Client: The target is a cation transporter from Mitsuokella multacida, possibly just one domain of it.

Target sequence: MRALFASGKVPELPAAAGAREEVLPSGAEVETIPVPEPHAERKPAPAAETLPQRSYRIEVDCANCANLMEQAANKVDGVKHAAINFMMQEMKVEFERDADQQSVMERVREACKKIEDDCEIYI

Starting minibinder: MDEEEVIKRIKNSIPVLKKQLGPDASDAEVLKYYKKFLKRLKKKKKKRINLIIKIIKKILKKLK

Consultant: All structures and binding outcomes here are computed predictions, and none is a measurement.

Client: What do Q20E, F37P and K44R, one in each of the binder's three helices, do together?

Consultant: Predicted affinity falls. Neither the start nor this mutant has a reliable placement on the target, so contacts cannot explain it.

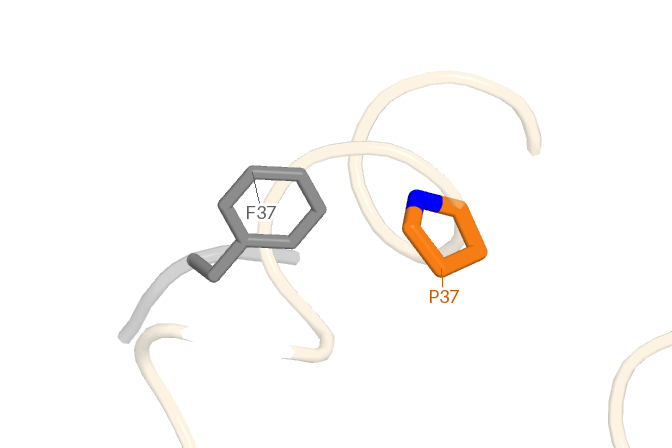
F37P is shown with no target residue close enough to draw; close-ups color old side chains gray, new ones orange and target residues blue. Dashes in these pictures mark polar contacts in a single prediction; a bond that most other predictions lack is treated as absent in the text.

Client: What about K44R with R48M, both in helix 3?

Consultant: This mutant also scores below the start. It loses a positive charge, but with its position still uncertain, so is the cause.

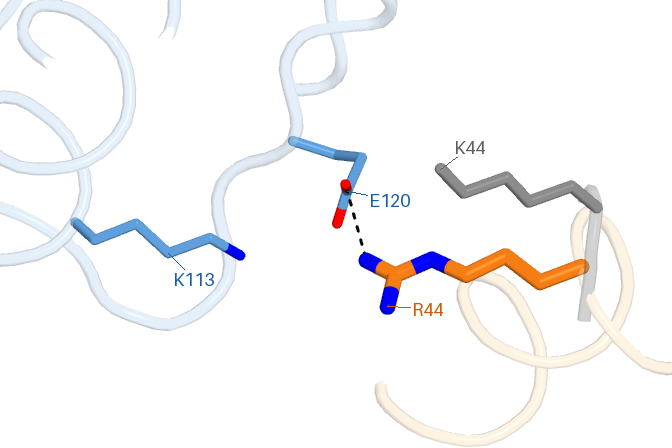
K44R is shown with target Lys113 and Glu120.

Client: And K44R with K61R in helix 3 and L41M in the preceding loop?

Consultant: Predicted binding is stronger, and this becomes the parent sequence. The binder now has a defined pose: its Met41 rests against target Asp61 and Gln89, its Arg44 grazes target Glu59, and its Arg61 makes no lasting contact. Flexible methionine may fit this surface better than branched leucine, though its contribution is not isolated.

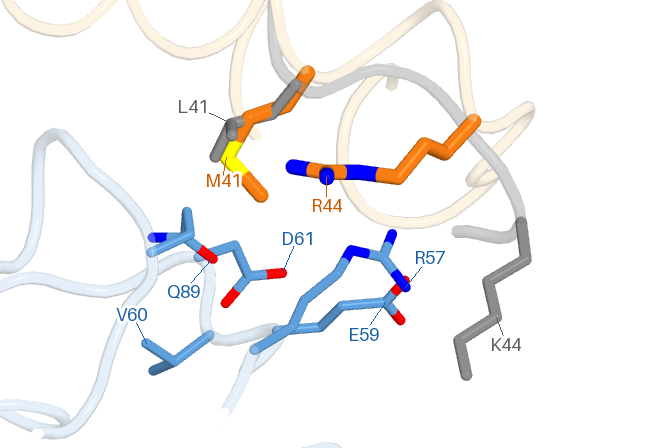
K44R and L41M are shown with target Arg57, Glu59, Val60, Asp61 and Gln89.

Client: How does N12D in helix 1 fare with F37P?

Consultant: Predicted affinity falls sharply, and the pose becomes unreliable. In the parent sequence, Asn12 touches target Asn64, while Phe37 lies against target Phe86, Met87 and Gln89. Losing the ring on that largely hydrophobic patch could matter, as could the new charge.

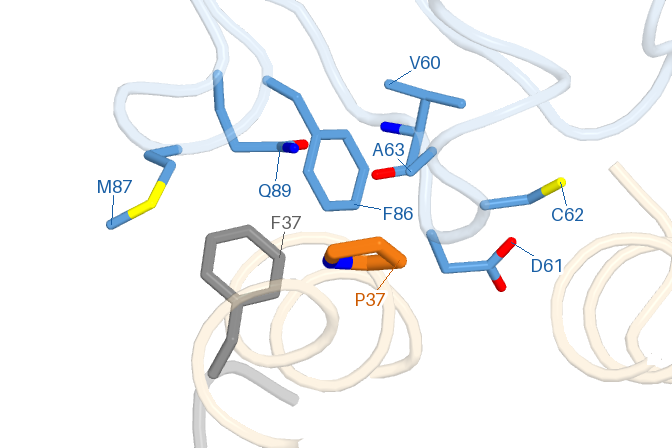
F37P is shown with target residues including Phe86, Met87 and Gln89.

Client: Suppose K36R in helix 2 joins N12D and F37P?

Consultant: The predicted effect is again strongly negative, with no dependable pose. Binder Lys36 has no stable target contact to begin with, and arginine there does not rescue the pair.

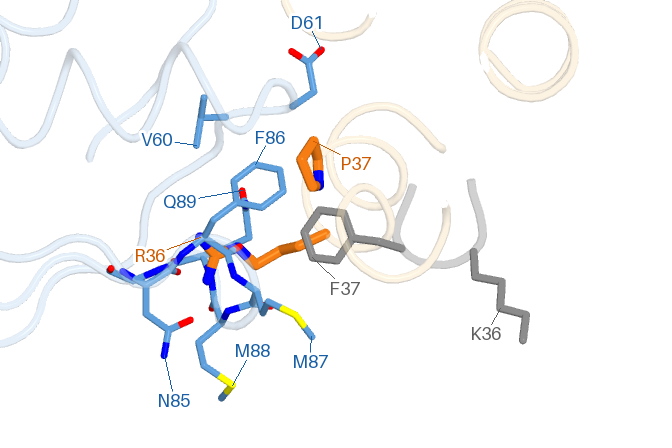
F37P and K36R are shown with target residues including Phe86, Met87 and Gln89.

Client: What about V16A in helix 1, with F37D and M41L?

Consultant: This scores far below the parent sequence and has no clear placement. All three alter contacts: binder Val16 sits on target Ala63 and Asn64, Phe37 on the target's Phe86 patch, and Met41 on target Asp61 and Gln89. Charged aspartate probably suits the hydrophobic patch poorly, but the other mutations may contribute.

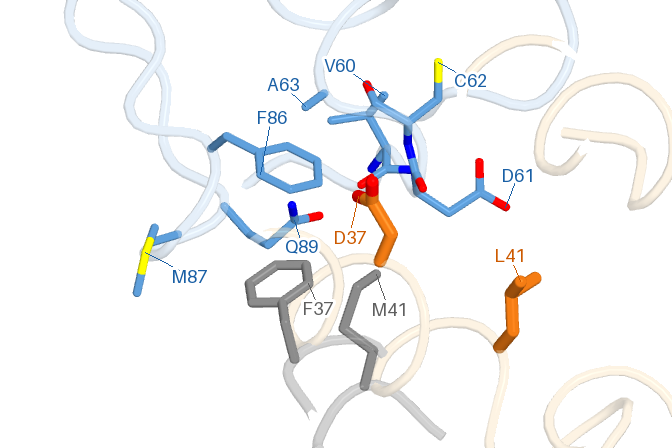
F37D and M41L are shown with target residues including Asp61, Phe86, Met87 and Gln89.

Client: And V6A with N12G, both in helix 1?

Consultant: Predicted binding is weaker, and the pose is uncertain. Binder Val6 has no regular target partner, but glycine removes the side chain that meets target Asn64 and may loosen the helix.

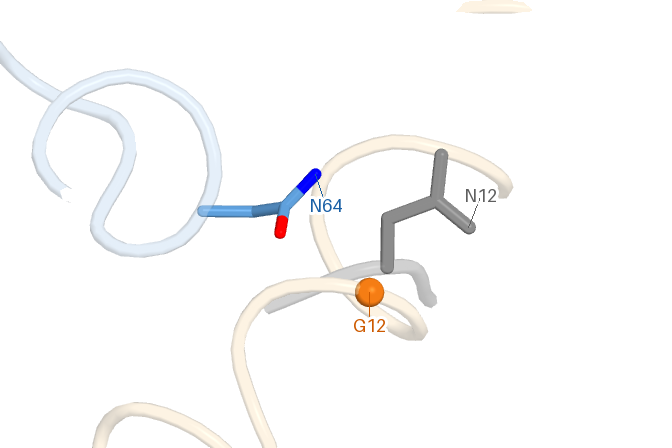
N12G is shown with target Asn64.

Client: What happens with K32E in helix 2 and K42P in the loop after it?

Consultant: Predicted affinity rises, making this the parent sequence. Binder position 32 stays out of steady contact, while Pro42, unlike the lysine, brushes target Arg57 and Glu59. Proline may stiffen the loop, but the contacts explain little: binder Met41 loses target Gln89, and binder Arg48 and Ile52 lose their packing on target Asp61.

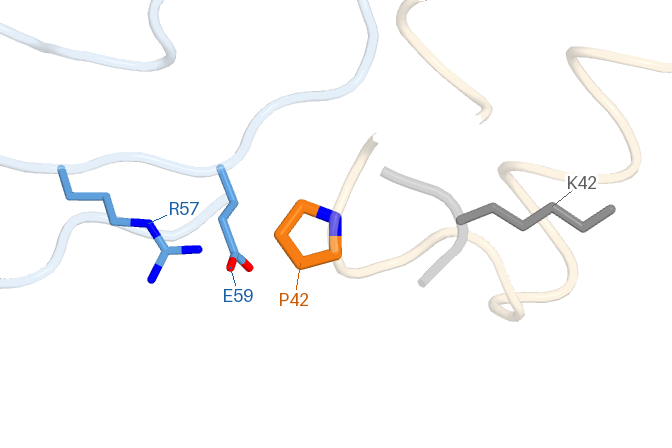
K42P is shown with target Arg57 and Glu59.

Client: How about F37P with K45R in helix 3?

Consultant: The pair is computed to be highly favorable and is carried forward. Binder Pro37 meets the same target residues as phenylalanine: Phe86, Met87 and Gln89. Where Lys45 had no stable partner, Arg45 forms salt bridges with target Glu59 and Asp118 and hydrogen-bonds to the Asp118 backbone. Arginine's broad charged tip can engage several oxygens at once, which plausibly suits this acidic patch.

Binder Met41 and Ile52 regain their lost contacts, and binder Arg44 hydrogen-bonds to target Tyr122, though binder Gln20 eases off target Met87. F37P appears in earlier losing mutants, so its value may depend on its surroundings.

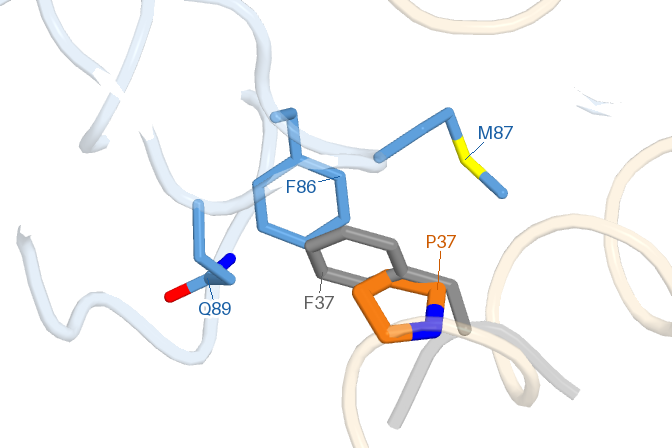
F37P is shown with target Phe86, Met87 and Gln89.

Client: What does Q20E do alongside N50R in helix 3?

Consultant: Predicted affinity drops steeply. Binder residue 20 only skims target Met87 in either form, and residue 50 has no consistent contact, so the interface offers no explanation.

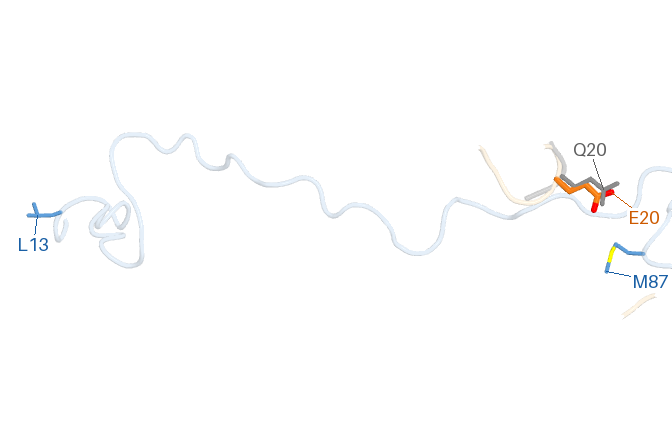
Q20E is shown with target Leu13 and Met87.

Client: And Q20E with N12D and, in helix 3, K62R?

Consultant: Predicted binding is essentially unchanged, so the parent sequence stays. Binder Asp12 touches target Asn64 as the similarly sized asparagine does, Glu20 still skims target Met87, and binder position 62 remains unengaged. Binder Pro37 loses target Gln89 with no evident net cost.

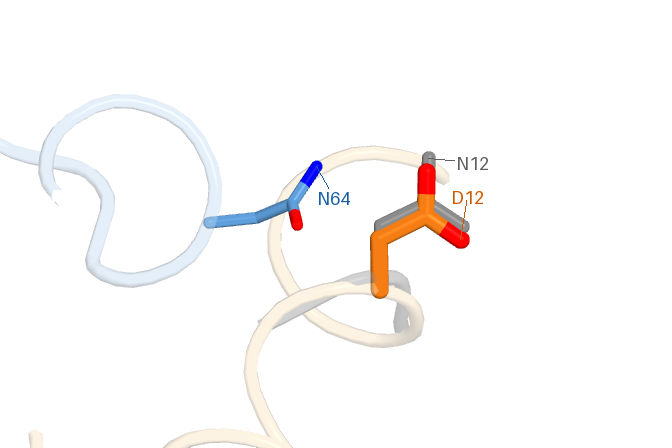
N12D is shown with target Asn64.

Client: What about R9N in helix 1, with P37I and R45W?

Consultant: The predicted effect is strongly negative, and no reliable pose remains. In the parent sequence, Arg9 lies against target Cys62 and pairs with target Glu116, while Arg45 bridges target Glu59 and Asp118. Neutral replacements cannot make those salt bridges, a likely cost, though branched isoleucine on the target's Phe86 patch may matter too.

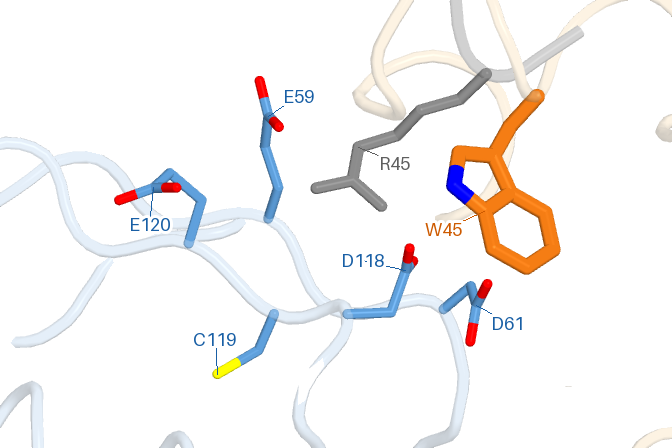
R45W is shown with target Glu59, Asp61, Asp118, Cys119 and Glu120.

Client: How does Q20E fare with D2N near the N-terminus and I59M in helix 3?

Consultant: This scores above the parent sequence and replaces it. Binder positions 2 and 59 make no lasting contact before or after, and Glu20 keeps only the faint touch on target Met87. The contacts do not account for the gain.

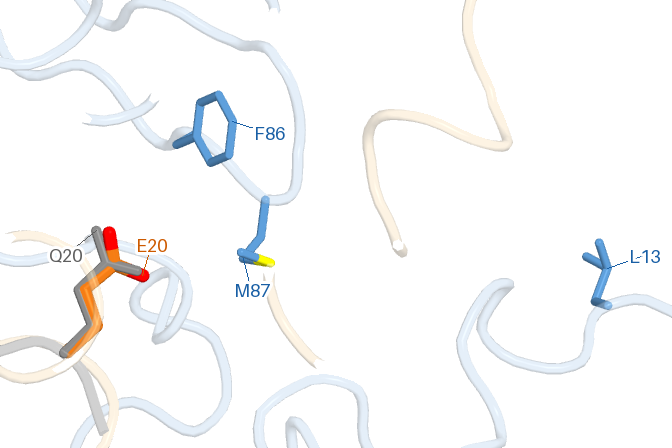
Q20E is shown with target Leu13, Phe86 and Met87.

Client: And N12Y with P37F and, in helix 3, K54R?

Consultant: Predicted binding is much weaker. Binder Tyr12 and Phe37 keep their predecessors' partners, and position 54 has none. However, three binder contacts disappear: Tyr34's packing on target Phe86, Arg40's hydrogen bond to the target Met87 backbone, and Met41's packing on target Glu59. The larger rings may keep neighboring residues from seating closely.

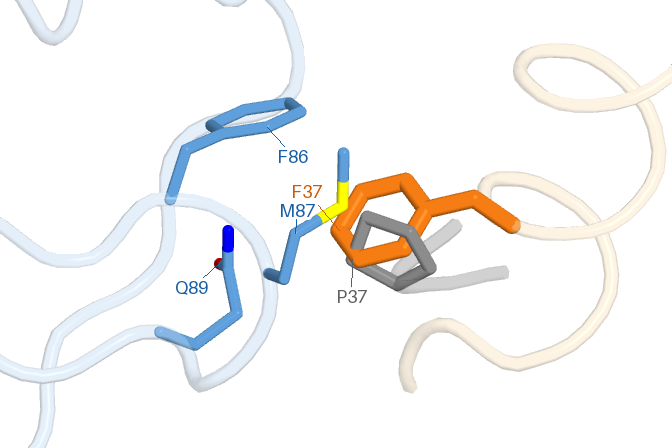
P37F is shown with target Phe86, Met87 and Gln89.

Client: What about R9D and E20F, with I52H in helix 3?

Consultant: They are computed to be very unfavorable. Binder Asp9 still touches target Cys62, but puts a negative charge beside target Glu116, probably turning attraction into repulsion. Binder Phe20 loses the light touch on target Met87, and His52 stays against target Asp61. Elsewhere, binder Val16 gains target Asn67 and binder Met41 loses target Glu59.

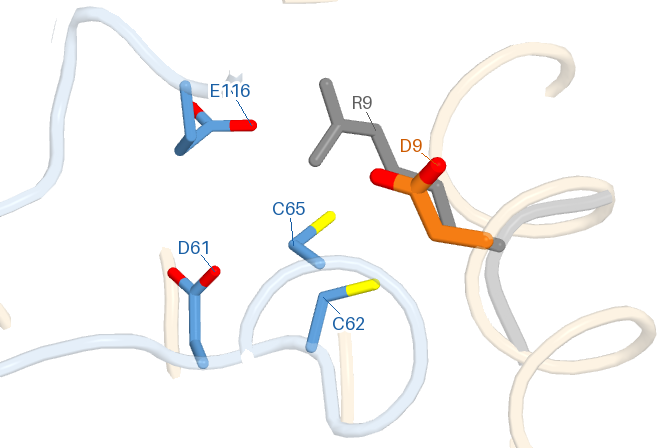
R9D is shown with target Asp61, Cys62, Cys65 and Glu116.

Client: And I52L with K57R, both in helix 3?

Consultant: Predicted affinity falls. Binder Leu52 rests on target Asp61 as isoleucine does, and binder position 57 stays unengaged. Side-chain shape might matter, but the contacts show no cause.

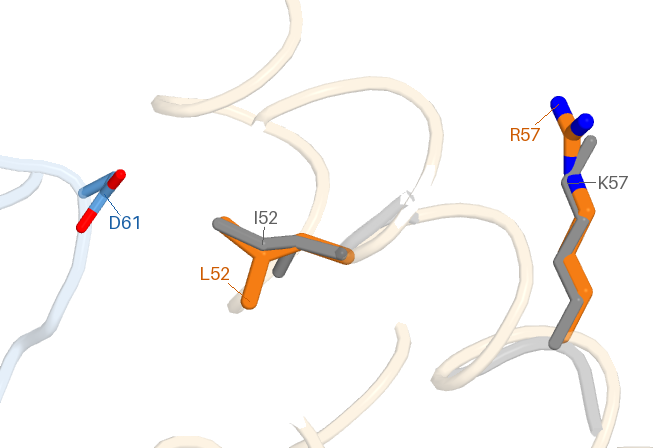
I52L and K57R are shown with target Asp61.

Client: What do L17V in helix 1 and Y34Q in helix 2 do?

Consultant: The mutant scores far below the parent sequence and lacks a trustworthy pose. Binder Leu17 normally covers target Ala63 and Phe86, while binder Tyr34 leans on the same phenylalanine and hydrogen-bonds to the target Asp61 backbone. Shorter valine and nonaromatic glutamine probably leave this hydrophobic surface poorly covered.

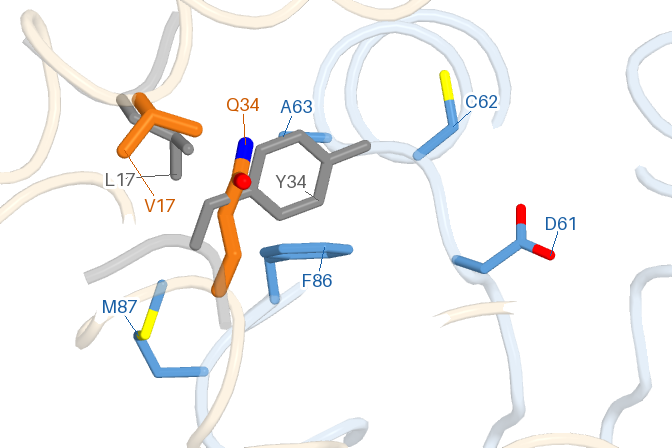
Y34Q and L17V are shown with target Asp61, Cys62, Ala63, Phe86 and Met87.

Client: How about Y33K in helix 2, P37F, and I49K in helix 3?

Consultant: Predicted binding is far weaker. Binder Lys33 loses tyrosine's contact with target Met87, and Lys49 only grazes target Asp61, where isoleucine sits firmly. Binder Phe37 keeps proline's partners, but binder Arg40 again loses its hydrogen bond, and Met41 leaves target Glu59 and Val60. Binder Arg44 and Arg45 gain contacts around target Glu59 and Asp118, apparently too little to offset the lost packing.

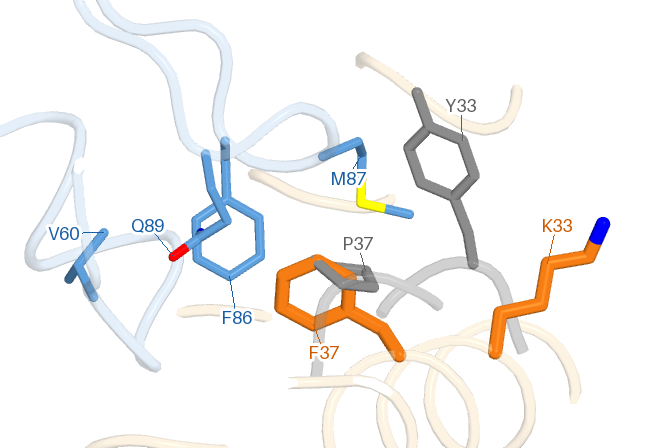
P37F and Y33K are shown with target Val60, Phe86, Met87 and Gln89.

Client: Which design is best overall?

Consultant: The mutant that adds D2N, Q20E and I59M, which also carries K32E, F37P, L41M, K42P, K44R, K45R and K61R. Its predicted binding is far stronger than the start's, and its interface is modelled with confidence.

Final sequence: MNEEEVIKRIKNSIPVLKKELGPDASDAEVLEYYKKPLKRMPKRRKKRINLIIKIIKKMLRKLK

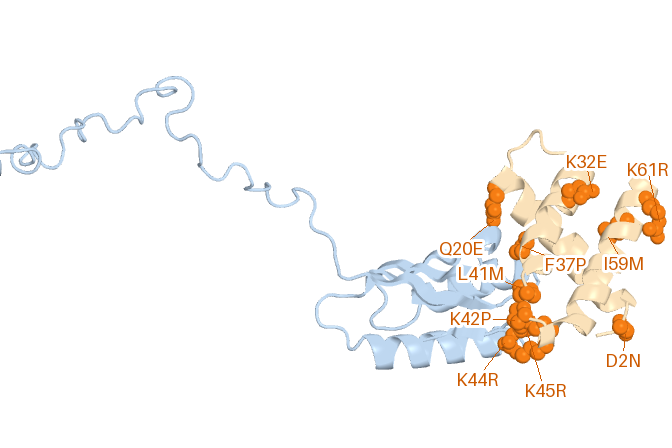
The final complex shows the target in pale blue, the binder in pale orange and side chains differing from the start as orange spheres.

Client: What does this target want from a binder?

Consultant: The predictions favor positive charge facing the target's acidic residues. Binder Arg9 pairs with target Glu116, Arg44 with target Glu59, Arg45 with target Glu59 and Asp118, and Arg48 with target Asp61, Glu116 and Asp118.

They also favor hydrophobic and aromatic cover for target Ala63, Phe86 and Met87, from binder Val16, Leu17, Tyr33, Tyr34 and Pro37, with compact proline apparently suiting the final arrangement. Binder Leu38, Met41, Ile49 and Ile52 pack around target Asp61, while binder Ser13, Tyr34 and Arg40 hydrogen-bond to the target's backbone. Binder position 12, beside target Asn64, seems to suit a small polar side chain.

The predictions argue against removing or reversing the charges at binder positions 9 and 45, shrinking or charging the hydrophobic contacts, and restoring phenylalanine at 37 in the final design. Since every mutant combines mutations, these single-position preferences remain inferences.